Mutational analysis of a minibinder against the flagellar protein FlgN

The starting design is an 89-residue minibinder that lays its first helix along a largely helical surface of FlgN, from Gammaproteobacteria. All structures and binding effects described here are computed estimates that await experimental confirmation.

Target sequence: MNPAAQQIARKLEEGIGLAERLLQALADERTALESGNPEPLREAAARKESLFPSLQRLESELRALLPQPGSHTEALQRLDTSGRLAARHAQLRALLERCAHQNRINGGIVELSQRHIRQSLAILRGNLGPTEGTYDPRGRLHTDSTGHLLSKA

Starting design: SYIKREGKDKIKLRALRVEARNLFAEIVEFKLSPGNPGERKEKIKEFKEALKRFIETVEEFIKTSELKEEVEELKEQAKEALELLEEME

Predicted structure:
Amino acid sequence: MNPAAQQIARKLEEGIGLAERLLQALADERTALESGNPEPLREAAARKESLFPSLQRLESELRALLPQPGSHTEALQRLDTSGRLAARHAQLRALLERCAHQNRINGGIVELSQRHIRQSLAILRGNLGPTEGTYDPRGRLHTDSTGHLLSKA
Amino acid sequence: SYIKREGKDKIKLRALRVEARNLFAEIVEFKLSPGNPGERKEKIKEFKEALKRFIETVEEFIKTSELKEEVEELKEQAKEALELLEEME
């Protein structure tokens, strides 16, 4: 493998390692969000934050080593006709796409938390008291799988 | 390639929203099943202290966050919860 191909190979391996670590941090973040555990959430967020600069630097370095315009797959095939560089690049892209997908899922779970916050405030504002007749103490938030009972006041 | 640093503020906001969700849910459960009078007074004090600390954290985050509208909303929600809790005394 020529020196340019070797340099790209090392950066692809570094990138795959970073993307795998990022995917794990995103999975840990999801677990913490679903369980409502702020301490593991902060820990997973810290790991996520520490990885972004390295991934951004790596992306810039890879872009500088590959021709523009044109297909990066074709450029990698020209540098290494075995197809191994192109395959590793495809692996890195797939991992980063999984990271982006997981990040979108985590954002959706955060949106559910916002609805719960609004529901909680509505209950605290409540125009219901012990003397108001329609008060249902079982209308508070529950953790079961049915949403209907969670929203009743 | 698609994951960039602009996510930092969003990550912190996500954690703060989970904290608020949990705290507000605890206050709601307390409102609906408060317990005995002595326990009630201690519990209200604990919730007030937790809300004040949370508000301070959010106020610090507002100073540097690009998500000012979302963080401001969270601050106002926590302040409202604190006011409502004080009415329960």

At one end, binder Ile3 and Ile11 lie against target Phe52. In the middle, binder Arg14, Arg17 and Asn22 make polar contacts. At the other end, binder Phe24, Ile27 and Val28, joined by Gln77 and Leu84 from helix 3, cover a hydrophobic strip formed by target Ile117, Leu121, Ile123 and Leu124. Each mutant is built on, and compared with, the best binder so far, termed the incumbent.

1. Adding Lys8Glu/Gln77Leu to the binder is predicted to weaken binding. Binder Leu77 touches target Ile117 and Leu121 just as the glutamine does, while Glu8 replaces a positive charge with a negative one beside target Glu49. Repulsion there is a plausible cause, although the mutations are not tested separately. The starting design remains the incumbent.

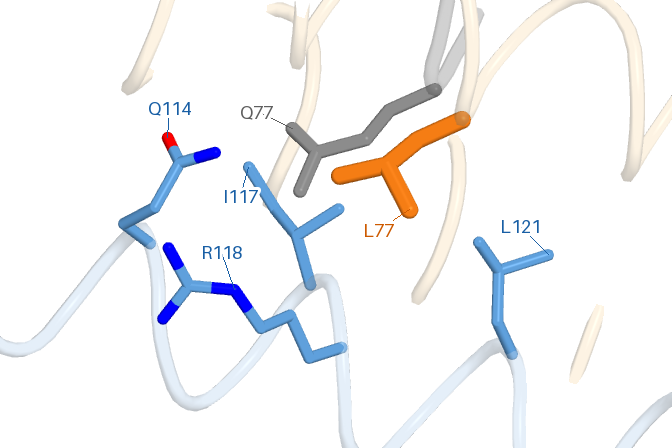
Gln77Leu with target Gln114, Ile117, Arg118 and Leu121; close-ups show the old side chain in gray, the new one in orange and target residues in blue. In every panel, a dashed line is a polar contact in that particular model; a bond that most other predictions lack is treated as absent in the text.

2. Against the target, the Ile3Glu/Glu73Asp mutant is predicted to perform on par with the incumbent, which stays. Binder position 3 exchanges nonpolar contact with target Phe52 and Cys99 for a hydrogen bond to Asn103. The shorter binder Asp73 loses a marginal approach to target Gln114 and Arg118. Gains and losses may roughly cancel.

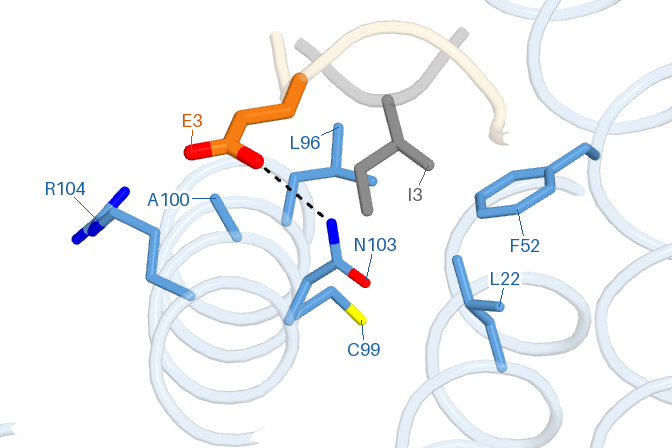
Ile3Glu with nearby target residues, including Phe52, Cys99 and Asn103.

3. Swapping in Arg14Thr is expected to give a stronger binder. Binder Arg14 forms a salt bridge with target Glu29 and a hydrogen bond to Asn103, but also lies near the positive Lys48. Threonine retains only the contact with target Val110. Relief from repulsion, or from accommodating a long charged side chain, apparently outweighs the lost interactions. This mutant becomes the incumbent.

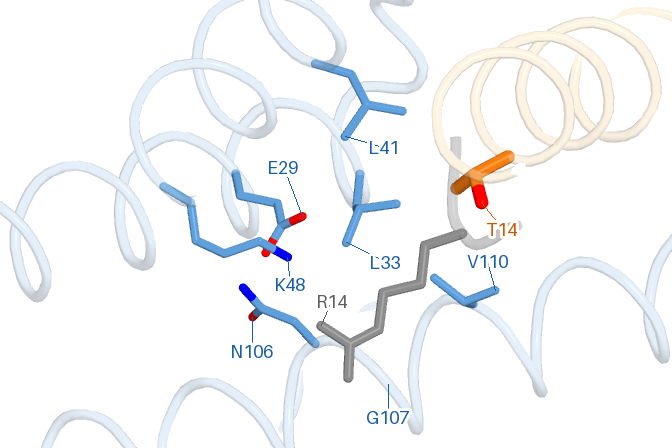
Arg14Thr with nearby target residues, including Glu29, Lys48, Asn106 and Val110.

4. Under Glu6Pro/Leu74Arg, predicted affinity goes down, and the pair is dropped. Binder Pro6 rests against target Lys48, Glu49 and Phe52, escaping the glutamate's like-charge contacts but losing its salt bridge to Lys48 and backbone hydrogen bond to Glu49. Binder Arg74, replacing a peripheral leucine, hydrogen-bonds to target Gln114 but approaches the positive Arg118. Either that repulsion or a proline in helix 1 could be responsible.

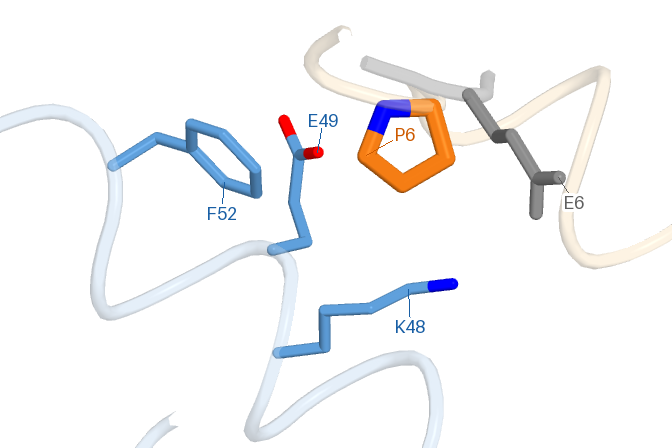
Glu6Pro with target Lys48, Glu49 and Phe52.

5. Adding Val18Leu should leave modelled binding about the same. Binder Val18 touches target Gly36 and Leu41, whereas leucine keeps Gly36 and trades Leu41 for Asn37 and Pro38. The site seems to accept either aliphatic side chain, and valine is retained.

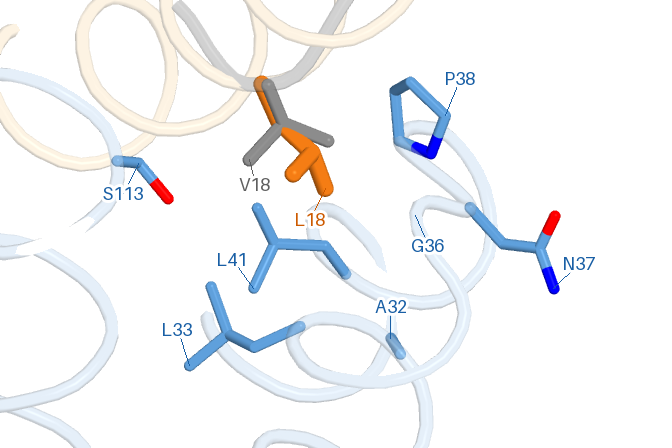
Val18Leu with nearby target residues, including Gly36, Asn37, Pro38 and Leu41.

6. The Glu29Ser mutant is computed to match the incumbent against the target and is not adopted. Binder Glu29 forms a salt bridge with target Arg138, while serine makes no lasting contact. The bridge appears to be worth little, as is common where water competes for both charges.

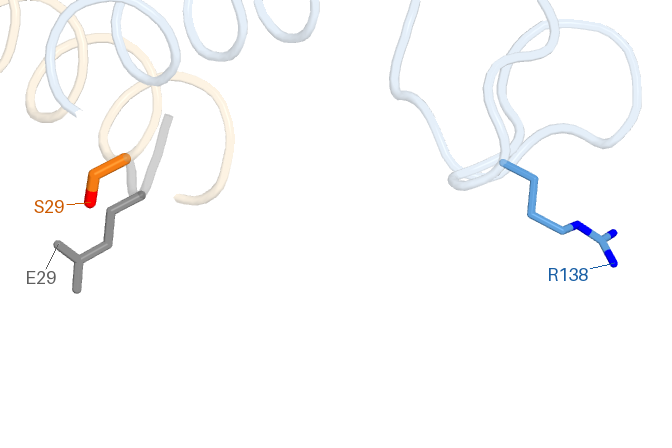
Glu29Ser with target Arg138.

7. Swapping in Arg5Met/Val18Pro is predicted to leave a far weaker binder. Binder Met5 touches target Phe52 and Pro53 but forfeits the arginine's salt bridge to Glu49. Binder Pro18 still reaches target Leu41, with Leu33 in place of Gly36. Proline cannot donate a backbone hydrogen bond and may distort the main binding helix, though its share of the loss is not isolated. Neither mutation is kept.

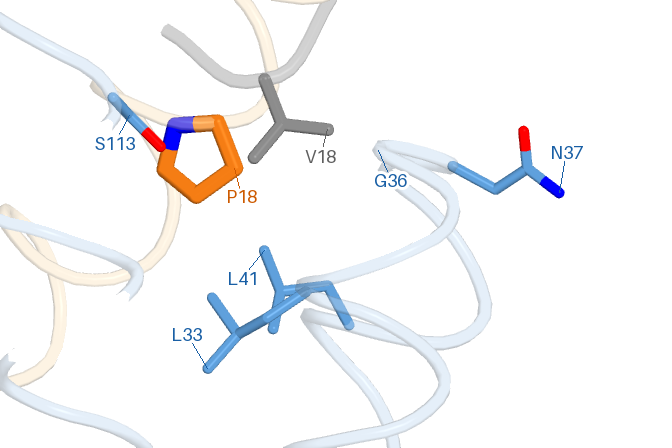
Val18Pro with nearby target residues, including Leu33, Gly36 and Leu41.

8. Under Phe24Arg, predicted affinity falls sharply, and the incumbent stands. Binder Phe24 lies across target Ile117, Ser120 and Leu121. The mutant cannot be placed reliably on the target, so its contacts are unknown. The likely inference is that this hydrophobic surface poorly accommodates a charge in place of an aromatic ring.

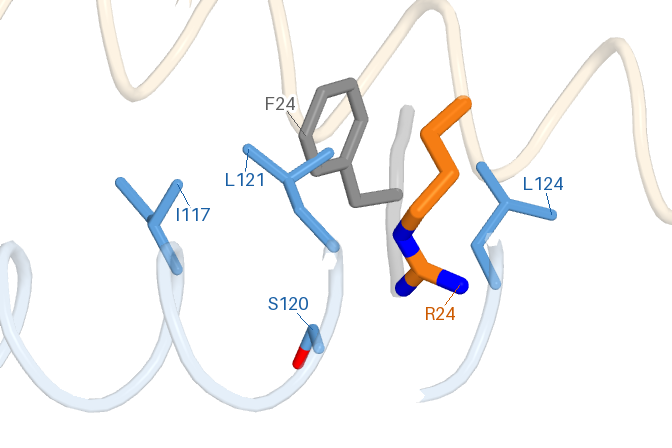
Phe24Arg with target Ile117, Ser120, Leu121 and Leu124.

9. Adding Glu19Lys/Val28Asn is expected to weaken binding. Charge reversal at binder position 19 removes a salt bridge with target Arg42 and most of the contact with Pro38. Binder Asn28 hydrogen-bonds to the backbone of target Ser120 and still meets Ile123, but lacks the valine's contacts with Leu124, Tyr135 and Pro137. Both losses may contribute, and the pair is discarded.

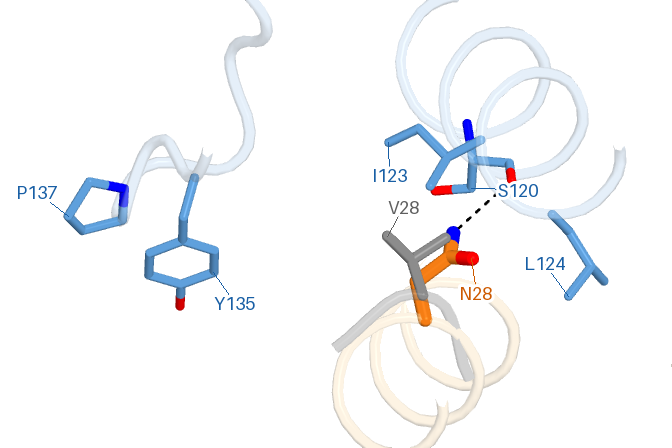
Val28Asn with target Ser120, Ile123, Leu124, Tyr135 and Pro137.

10. Against the target, the Ala15Trp mutant is predicted to fare worse than the incumbent. Tryptophan adds target Leu41 to the alanine's contact with Arg42, but binder Ile11 leaves target Ala45, and binder Glu6 loses its backbone hydrogen bond to target Glu49. The bulky ring may displace the neighbouring stretch of helix. Alanine stays.

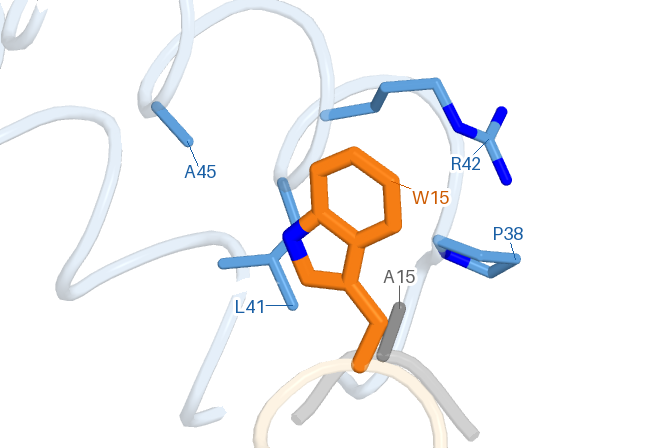
Ala15Trp with target Pro38, Leu41, Arg42 and Ala45.

11. Swapping in Ile3Tyr/Ala20Val is expected to give an equally good binder, so the incumbent is unchanged. In the incumbent, binder Ile3 meets target Leu22, Phe52, Cys99 and Asn103, of which tyrosine keeps only Phe52. Binder Val20 touches target Ile117, as alanine does. As in mutant 2, the exact packing of the binder's N-terminal loop seems to matter little.

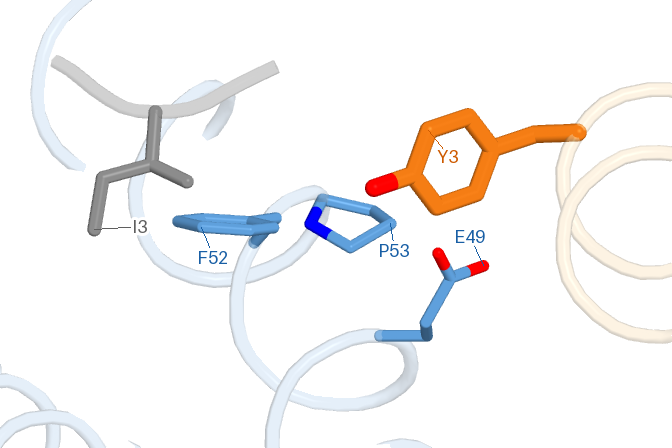
Ile3Tyr, with the old binder superimposed on the new pose, beside target Glu49, Phe52 and Pro53.

12. Under Gly7Ala/Leu32Phe, computed affinity goes up. Binder Ala7 reaches target Glu49, where glycine has no stable contact, and position 32 moves from target Pro130 to Ile123. Binder Ile3 also shifts from target Phe52 and Cys99 to Ala46. Alanine may steady helix 1, and phenylalanine may extend coverage of the hydrophobic strip. Both are carried into the new incumbent.

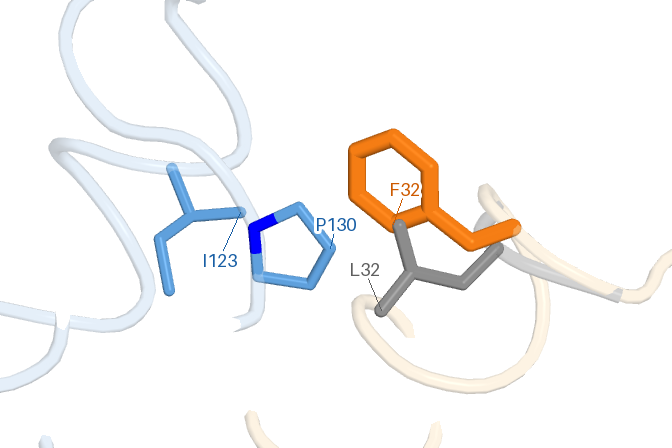
Leu32Phe with target Ile123 and Pro130.

13. Adding Tyr2Ser should make no appreciable difference to predicted binding. Binder Tyr2 only grazes target Ser50, and serine has no persistent partner, consistent with a loop position that contributes little. Tyrosine is retained.

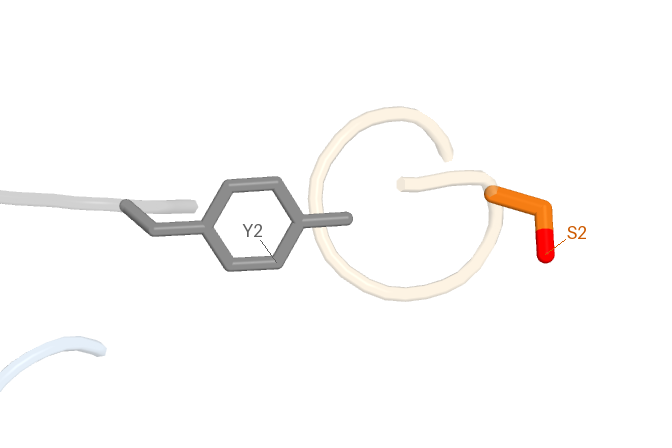
Tyr2Ser, with the old binder superimposed on the new pose and no target residue near enough to draw.

14. The Ala15Leu/Ala81Arg mutant is predicted to perform far worse than the incumbent and is set aside. Binder Ala15 lightly brushes target Pro38 and Leu41, as binder Ala81 does target Leu121. The mutant yields no dependable bound structure, so no new contacts explain the result. Crowding at position 15 would agree with mutant 10, but a charge beside the hydrophobic strip could also be costly.

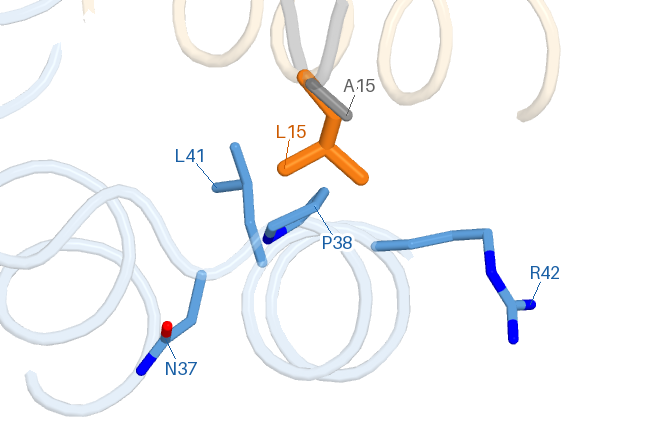
Ala15Leu, with the mutant superimposed on the earlier design's pose, beside target Asn37, Pro38, Leu41 and Arg42.

15. Swapping in Phe24Ile is expected to leave a weaker binder. Isoleucine keeps target Ser120 and Leu121 but loses Ile117, which also parts from binder Arg17 and Ala20. The penalty is smaller than with arginine, suggesting that hydrophobicity helps but that the ring's reach also matters. Phenylalanine stays.

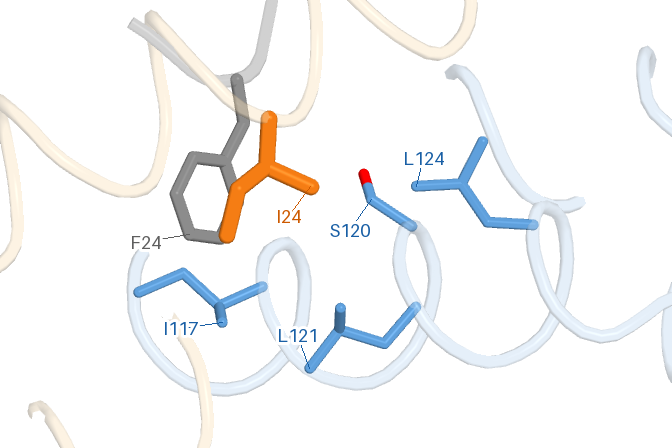
Phe24Ile with target Ile117, Ser120, Leu121 and Leu124.

16. Under Ala7Gly/Thr14Val, modelled affinity goes down, and the incumbent holds. Restoring glycine at binder position 7 removes the contact with target Glu49, while binder Val14 meets target Val110 much as threonine does. The loss fits a useful role for the alanine, although removal of the threonine hydroxyl may also count.

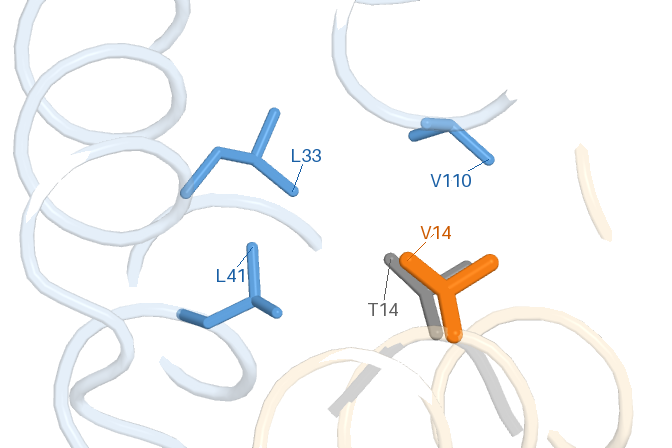
Thr14Val with target Leu33, Leu41 and Val110.

17. Adding Lys12Glu/Glu19Met is predicted to tighten binding. Binder Lys12 has no regular partner, whereas Glu12 forms a salt bridge with target Arg42. Binder Glu19, which in this incumbent only skims target Pro38, gives way to a methionine that sits against the proline ring. Charge pairing and nonpolar contact may both help, and the two mutations are adopted together.

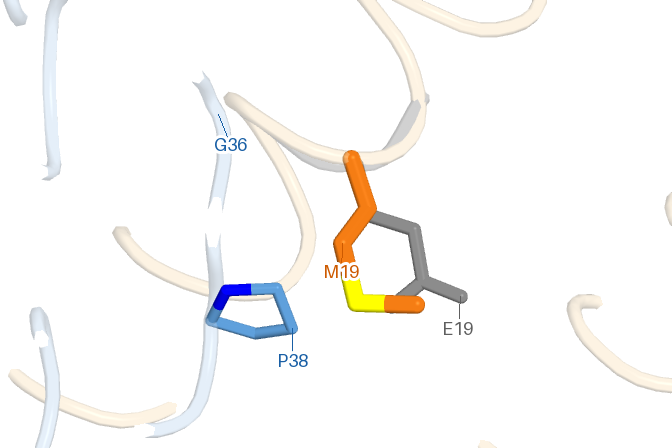
Glu19Met with target Gly36 and Pro38.

The best design overall is mutant 17, which carries Gly7Ala/Lys12Glu/Arg14Thr/Glu19Met/Leu32Phe and is predicted to bind far better than the starting design.

Final design: SYIKREAKDKIELTALRVMARNLFAEIVEFKFSPGNPGERKEKIKEFKEALKRFIETVEEFIKTSELKEEVEELKEQAKEALELLEEME

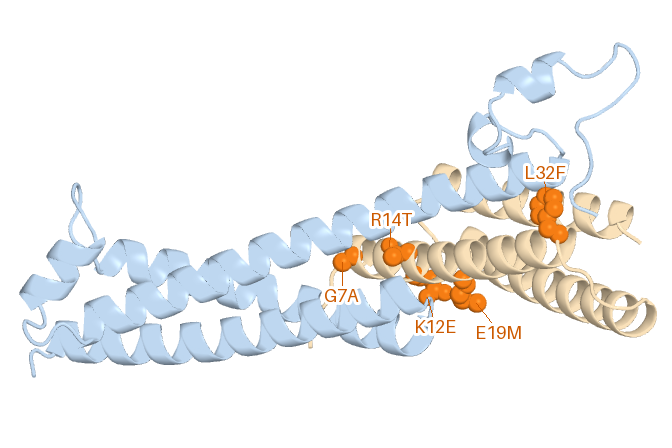
The whole final complex, with the target in pale blue, the binder in pale orange and side chains that differ from the start as orange spheres.

The predictions favor a binder that covers the target's Ile117 to Leu124 strip with nonpolar side chains. The clearest evidence is for an aromatic ring at binder position 24, which is flanked by Ala20, Ile27, Val28, Phe32 and Leu84. Polar contacts complete the modelled interface: binder Arg17 pairs with target Gln114, binder Glu80 with target Arg125, and binder Arg21, Asn22 and Lys31 with the target backbone.

Earlier in the binder's first helix, the predictions favor threonine over arginine at 14, a small residue at 15, and valine or leucine at 18. On evidence from paired mutations only, they also favor alanine at 7, an acid at 12 facing target Arg42, and a nonpolar side chain at 19 against target Pro38. Binder positions 2, 3 and 29 appear permissive. Changes to avoid are arginine or isoleucine at 24 and bulk at 15. Less certainly, the predictions also disfavor proline in helix 1, an acid at 8, a polar residue at 28, and arginine at 74 or 81.